Student: The target is the FAD assembly factor SdhE, from an Alphaproteobacteria bacterium: MNTAHSEDVESRRKRLRFRSHYRGMKEMDLLMGSFAVSHIDEFGHEQLDFYEALLDADDLDVWSWITGKPAPNDFDTPVLQMIRDFKFYEHNN

The starting design is a 65-residue minibinder: SPFTLKQLEKGFKNFVKVVADAIESGDLEDARENVEYFAENAEFLSRDLVRAARRALGLPPEDEQ

Where do they meet?

Tutor: Mostly along the target's helix from Ser11 to His21 and the loop after it, Tyr22 to Gly24. The binder's two helices and opening loop surround the target's Phe18 and Tyr22, with Arg15, Arg19 and Arg23 nearby. All structures and binding effects here come from computation, not measurement. Each step mutates the binder and is compared with the parent sequence, the best design so far.

Student: What does aspartate 63 to glutamate do?

Tutor: Predicted binding is about the same, so the parent sequence stays. Neither acid makes a steady target contact from this tail position.

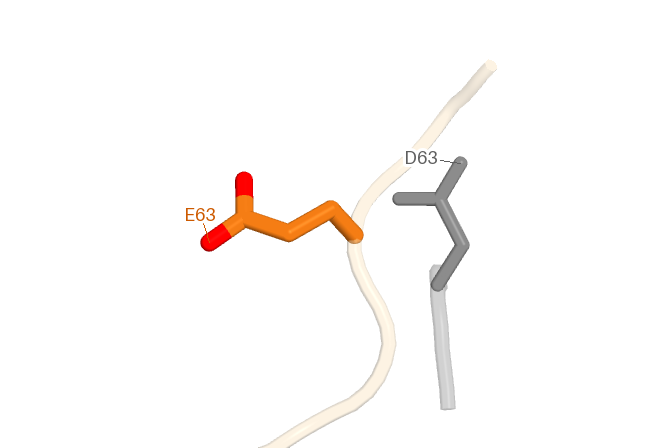
Aspartate 63 to glutamate, with the old side chain gray and the new one orange; target residues, blue in these close-ups, are too distant to appear. Only one of the repeated predictions is pictured each time, with dashes for its possible hydrogen bonds; the description keeps to bonds found in a majority of the models.

Student: And serine 1 to tyrosine, asparagine 14 to aspartate and asparagine 34 to lysine together?

Tutor: That is a much poorer predicted binder, and it is dropped. Ser1 hydrogen-bonds to the target's Arg15 and Glu52, Asn14 to its Tyr22 backbone, and Asn34 to Tyr22 too. The variant has no reliable placement on the target, and no single mutation can be blamed.

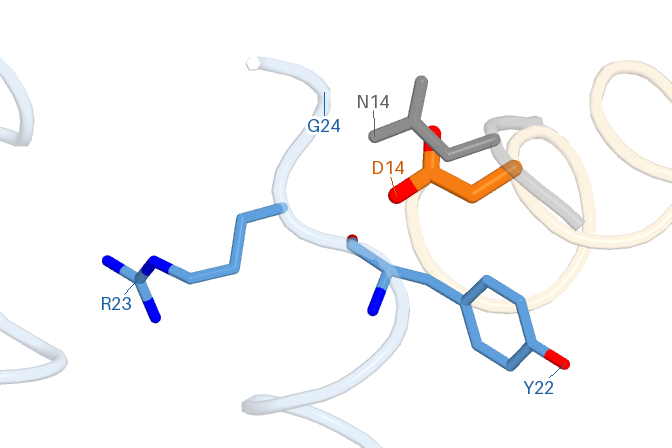
Asparagine 14 to aspartate, overlaid on the earlier pose, beside the target's Tyr22, Arg23 and Gly24.

Student: What about asparagine 34 to histidine on its own?

Tutor: It makes a poorer predicted binder and is set aside. In the second helix, His34 keeps the hydrogen bond to the target's Tyr22 and also leans against it. The contacts don't explain the loss, though the ring may fit less comfortably than a small amide.

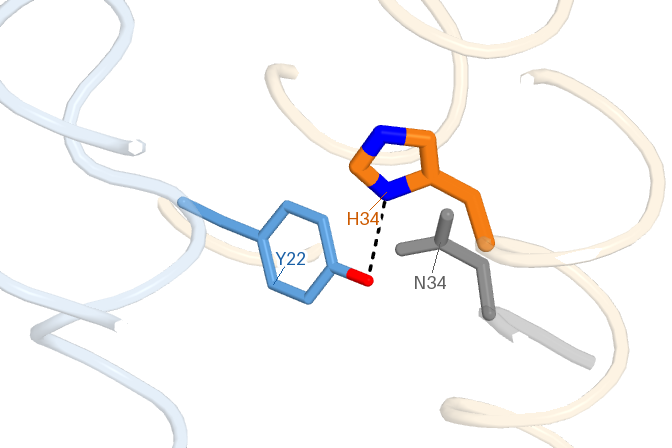
Asparagine 34 to histidine, next to the target's Tyr22.

Student: Proline 61 to glutamate?

Tutor: The prediction hardly moves, and the proline stays. Neither residue engages the target steadily from the tail.

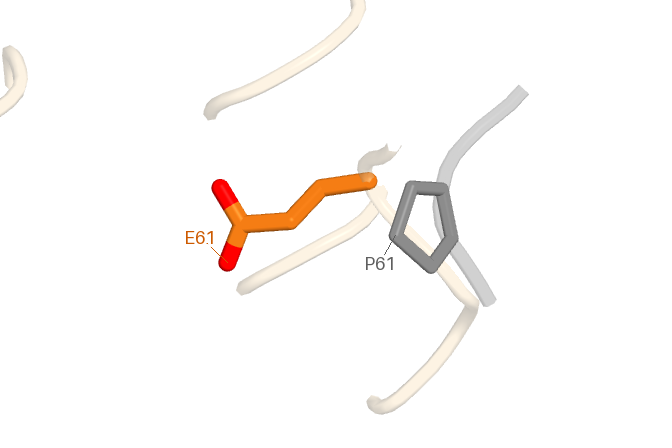
Proline 61 to glutamate, with no target residue near enough to draw.

Student: How does tyrosine 37 to leucine fare?

Tutor: The result is a poorer predicted binder, so the tyrosine remains. From the second helix, it lies against the target's Arg17, His21 and Tyr22 and hydrogen-bonds to the Phe18 backbone. Leucine touches only His21 and Tyr22, so the lost reach and hydroxyl probably matter.

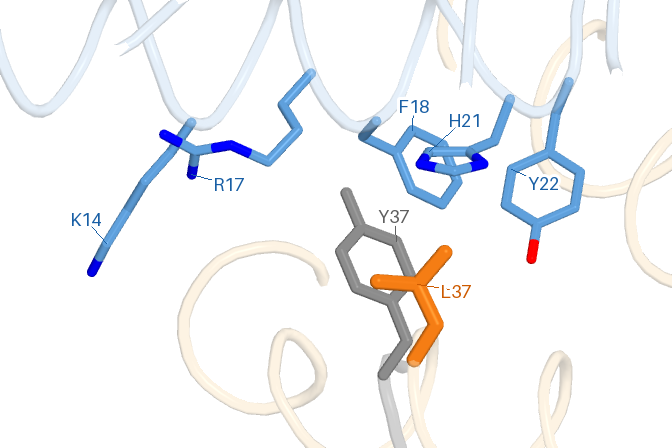
Tyrosine 37 to leucine, among the target's Lys14, Arg17, Phe18, His21 and Tyr22.

Student: Lysine 10 to tyrosine?

Tutor: This is a poorer predicted binder, and it is discarded. Lys10, in the first helix, rests against the target's Arg23 despite their like charges. Tyrosine keeps that contact, removes the charge and hydrogen-bonds to the Arg23 backbone. That looks favorable, so the contacts leave the loss unexplained.

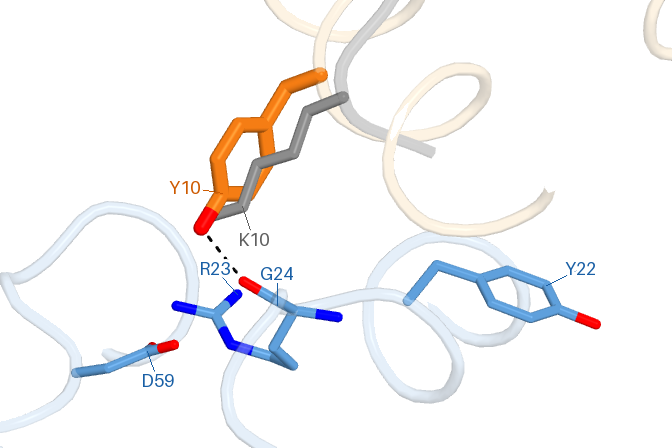
Lysine 10 to tyrosine, near the target's Tyr22, Arg23, Gly24 and Asp59.

Student: Proline 2 to glycine?

Tutor: The variant is a better predicted binder and becomes the parent sequence. In the opening loop, proline only grazes the target's Arg15, whereas glycine forms a backbone hydrogen bond to its Glu7. Glycine's flexibility and backbone NH, which proline lacks, may allow this.

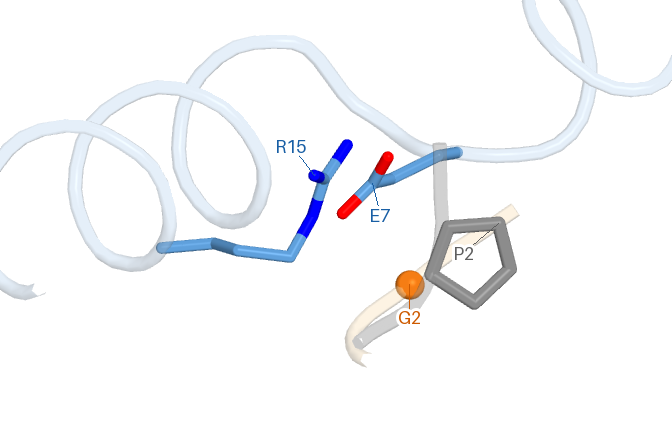
Proline 2 to glycine, with the target's Glu7 and Arg15.

Student: Aspartate 30 to tyrosine?

Tutor: Again a better predicted binder, and the mutation is carried forward. The aspartate, in the second helix, has no steady partner, while tyrosine just brushes the target's Leu30. A ring may suit that nonpolar neighbor, but so faint a contact explains little.

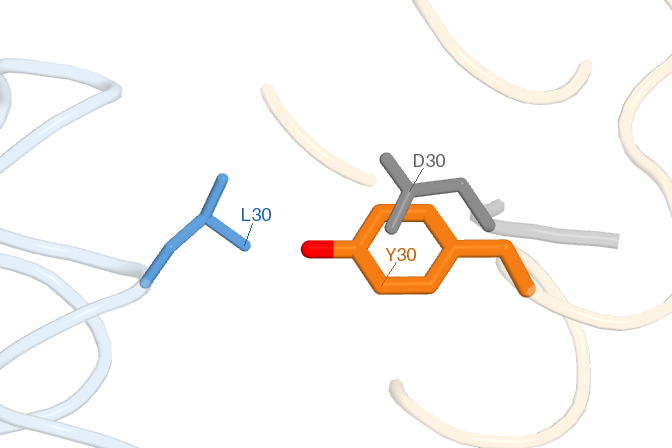
Aspartate 30 to tyrosine, near the target's Leu30.

Student: What about lysine 10 to glutamate, glycine 11 to glutamine and asparagine 14 to phenylalanine?

Tutor: Together they give a far poorer predicted binder, which is dropped. Glu10 loses the target's Arg23, Gln11 makes only glancing contacts, and Phe14 loses the asparagine's hydrogen bonds to the Tyr22 and Arg23 backbone. The binder shifts, its Phe3 and Phe12 leaving the target's Phe18 and its Gln7 leaving Arg19. Added bulk on the first helix may be responsible, but no mutation is isolated.

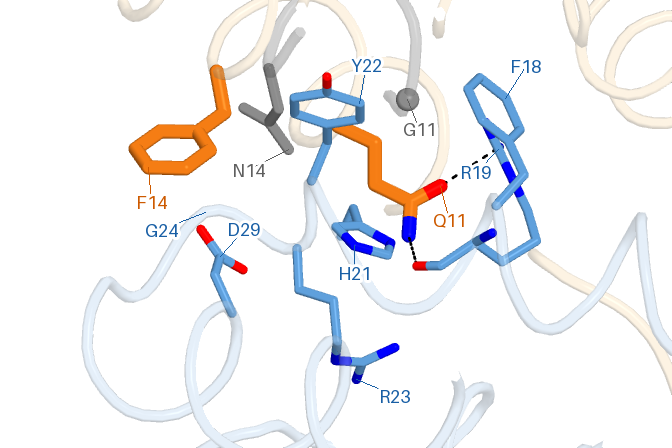
Asparagine 14 to phenylalanine and glycine 11 to glutamine, with the target's Phe18, Arg19, His21, Tyr22, Arg23, Gly24 and Asp29.

Student: Valine 18 to lysine?

Tutor: A much poorer predicted binder results, so it is not adopted. Like valine, this first-helix lysine touches the target's Tyr22, and it adds a salt bridge to Asp29 and a hydrogen bond to the His21 backbone. However, the binder's Tyr37 loses the target's Arg17, and its Phe44 loses Ser11. Those losses may outweigh the gains.

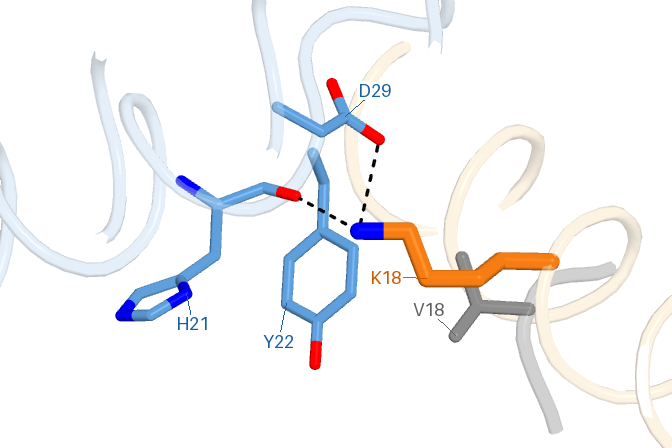
Valine 18 to lysine, beside the target's His21, Tyr22 and Asp29.

Student: Glutamine 7 to glutamate?

Tutor: It is a far poorer predicted binder, and glutamine stays. Both lie along the target's Arg19 from the first helix. Glutamate adds a salt bridge there but also comes near the target's Asp56, where repulsion plausibly costs more.

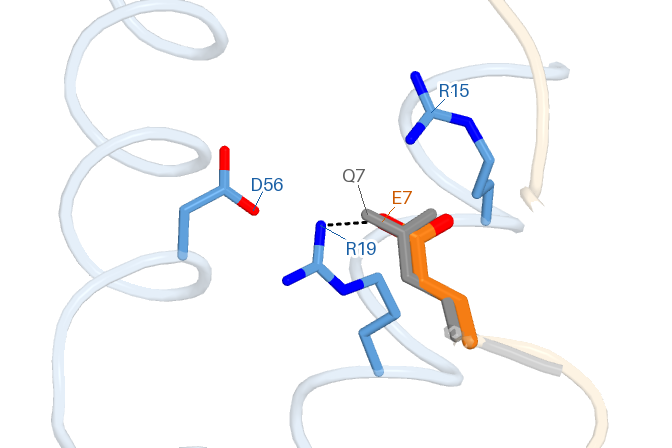
Glutamine 7 to glutamate, with the target's Arg15, Arg19 and Asp56.

Student: And aspartate 63 to glutamate in the current parent sequence?

Tutor: Predicted binding is again essentially unchanged, with no steady contact from either residue. The aspartate remains.

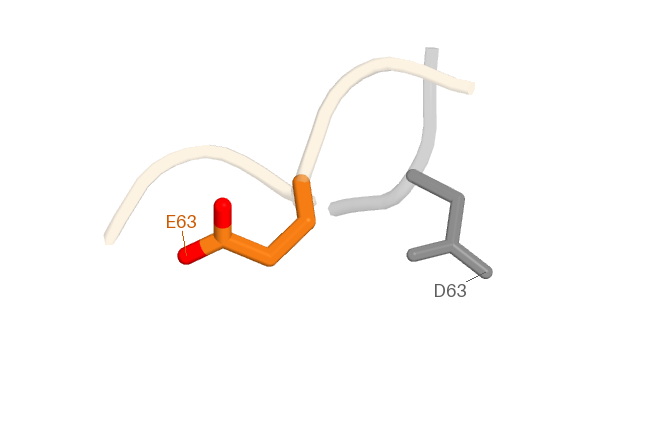
Aspartate 63 to glutamate, with no target residue in range.

Student: What about valine 18 to lysine, aspartate 48 to glutamate and proline 61 to aspartate together?

Tutor: This is a better predicted binder and the new parent sequence. Lys18 again bonds to the target's Asp29 and His21. Glu48, in the second helix, trades a faint touch on the target's Arg15 for a place near its like-charged Glu7, and Asp61 now meets its His5. Since the lysine alone does badly, one or both companions appear to change the balance, though which is unclear.

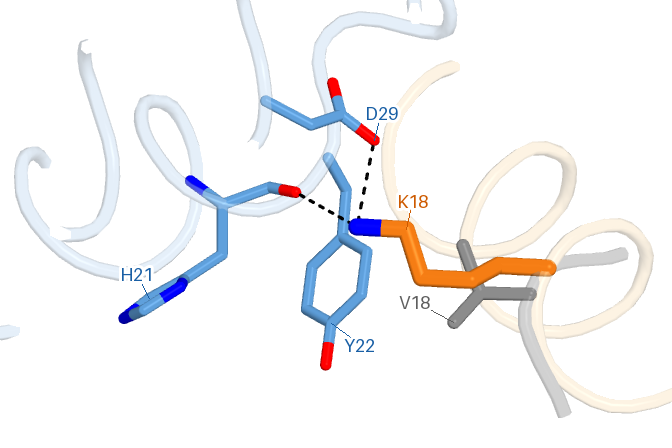
Valine 18 to lysine, with the target's His21, Tyr22 and Asp29.

Student: How does glutamine 7 to glutamate do in this background?

Tutor: It is a poorer predicted binder here too, and is dropped. The salt bridge to the target's Arg19 again comes with proximity to Asp56, consistent with repulsion.

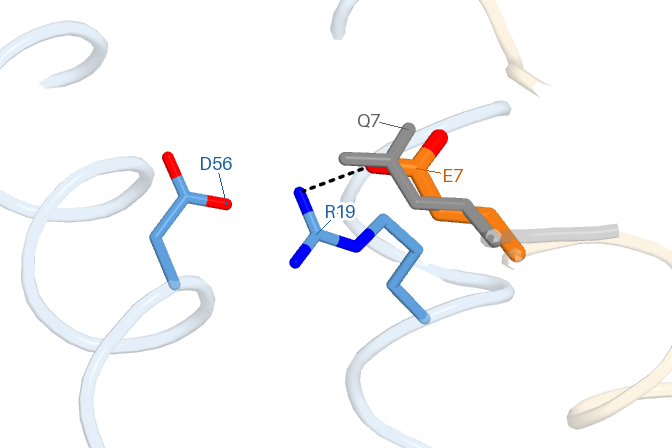
Glutamine 7 to glutamate, near the target's Arg19 and Asp56.

Student: Valine 16 to isoleucine?

Tutor: That is neither a better nor a poorer predicted binder, so valine stays. Neither has a steady target contact from this first-helix position.

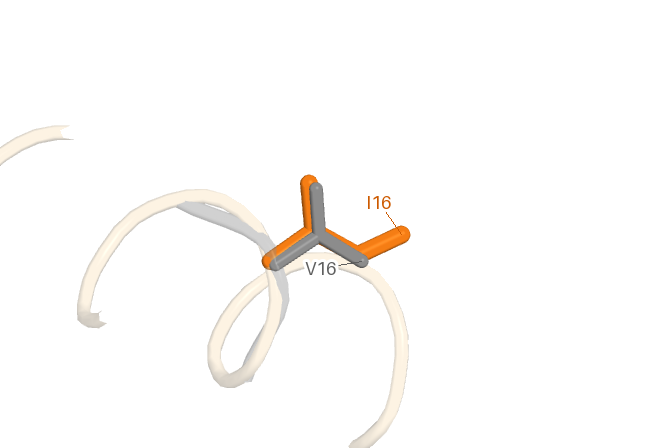
Valine 16 to isoleucine, with no target residue close enough to show.

Student: Glutamine 7 to tyrosine?

Tutor: Tyrosine gives a much poorer predicted binder and is rejected. It keeps the contact with the target's Arg19 and gains a hydrogen bond to Asp56. Charge repulsion cannot explain this loss, so perhaps the spot needs a side chain that is both neutral and modest in size.

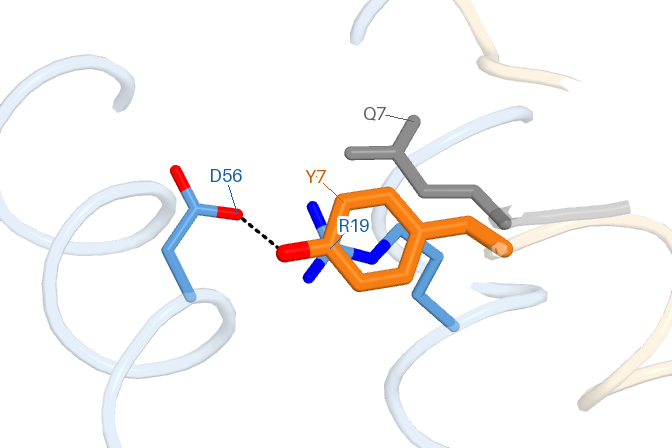
Glutamine 7 to tyrosine, with the target's Arg19 and Asp56.

Student: Arginine 55 to asparagine?

Tutor: The two are about level in predicted binding, and arginine stays. Neither holds a target contact from this spot late in the second helix.

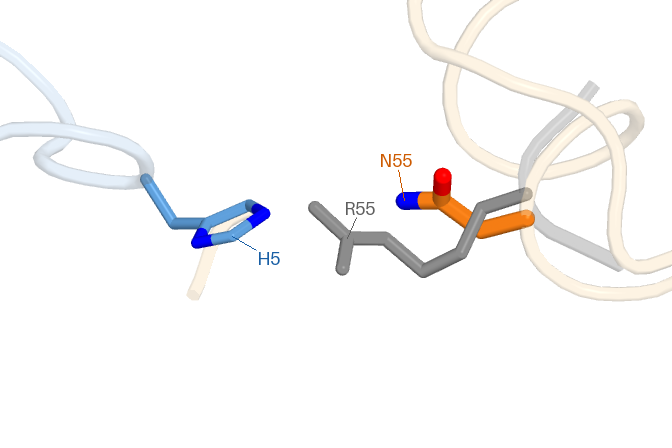
Arginine 55 to asparagine, with the target's His5.

Student: Leucine 45 to methionine?

Tutor: The variant is a far poorer predicted binder and is not kept. Both residues meet the target's Phe18 from the second helix, but the binder's Asn34 loses its hydrogen bond to Tyr22. Branched leucine may seat the helix better than flexible methionine.

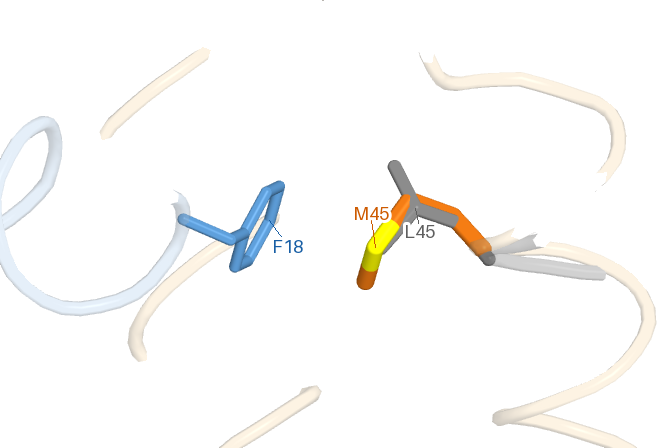
Leucine 45 to methionine, against the target's Phe18.

Student: Which design is best overall?

Tutor: The one carrying Gly2, Lys18, Tyr30, Glu48 and Asp61. It is a far better predicted binder than the start, with a confidently modelled interface.

Its sequence is: SGFTLKQLEKGFKNFVKKVADAIESGDLEYARENVEYFAENAEFLSRELVRAARRALGLPDEDEQ

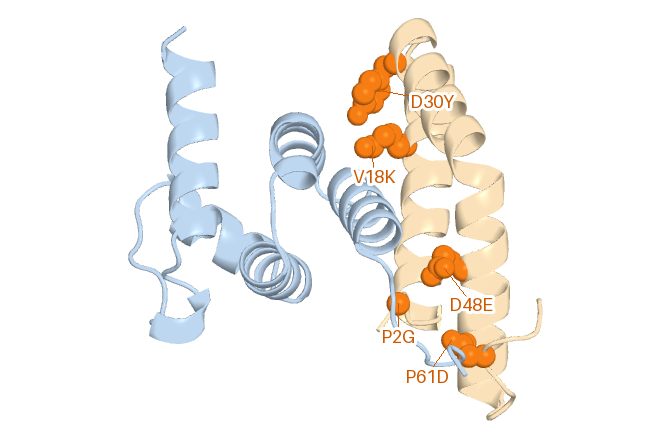
The final complex, with the target pale blue, the binder pale orange and the side chains that differ from the start as orange spheres.

Student: So what does this target want from a binder?

Tutor: The predictions favor nonpolar cover for the target's Phe18, supplied by the binder's Phe3, Phe12, Phe38 and Leu45, with Phe44 against the target's Ser11, Lys14 and Arg15. Around the target's Tyr22, they favor the binder's Phe15, small hydrogen-bonding amides at 14 and 34, and a tyrosine at 37 that reaches the Phe18 backbone. They also favor glycine at 2, glutamine at 7, lysine at 10 and tyrosine at 30. Lysine at 18, paired with the target's Asp29, is favored only alongside the mutations at 48 and 61.

The substitutions at 16, 55 and 63 make little predicted difference. The predictions argue against an acid or large ring at 7, rings at 10 and 34, leucine at 37 and methionine at 45, and against trusting a new salt bridge or hydrogen bond without checking what it sits beside or displaces.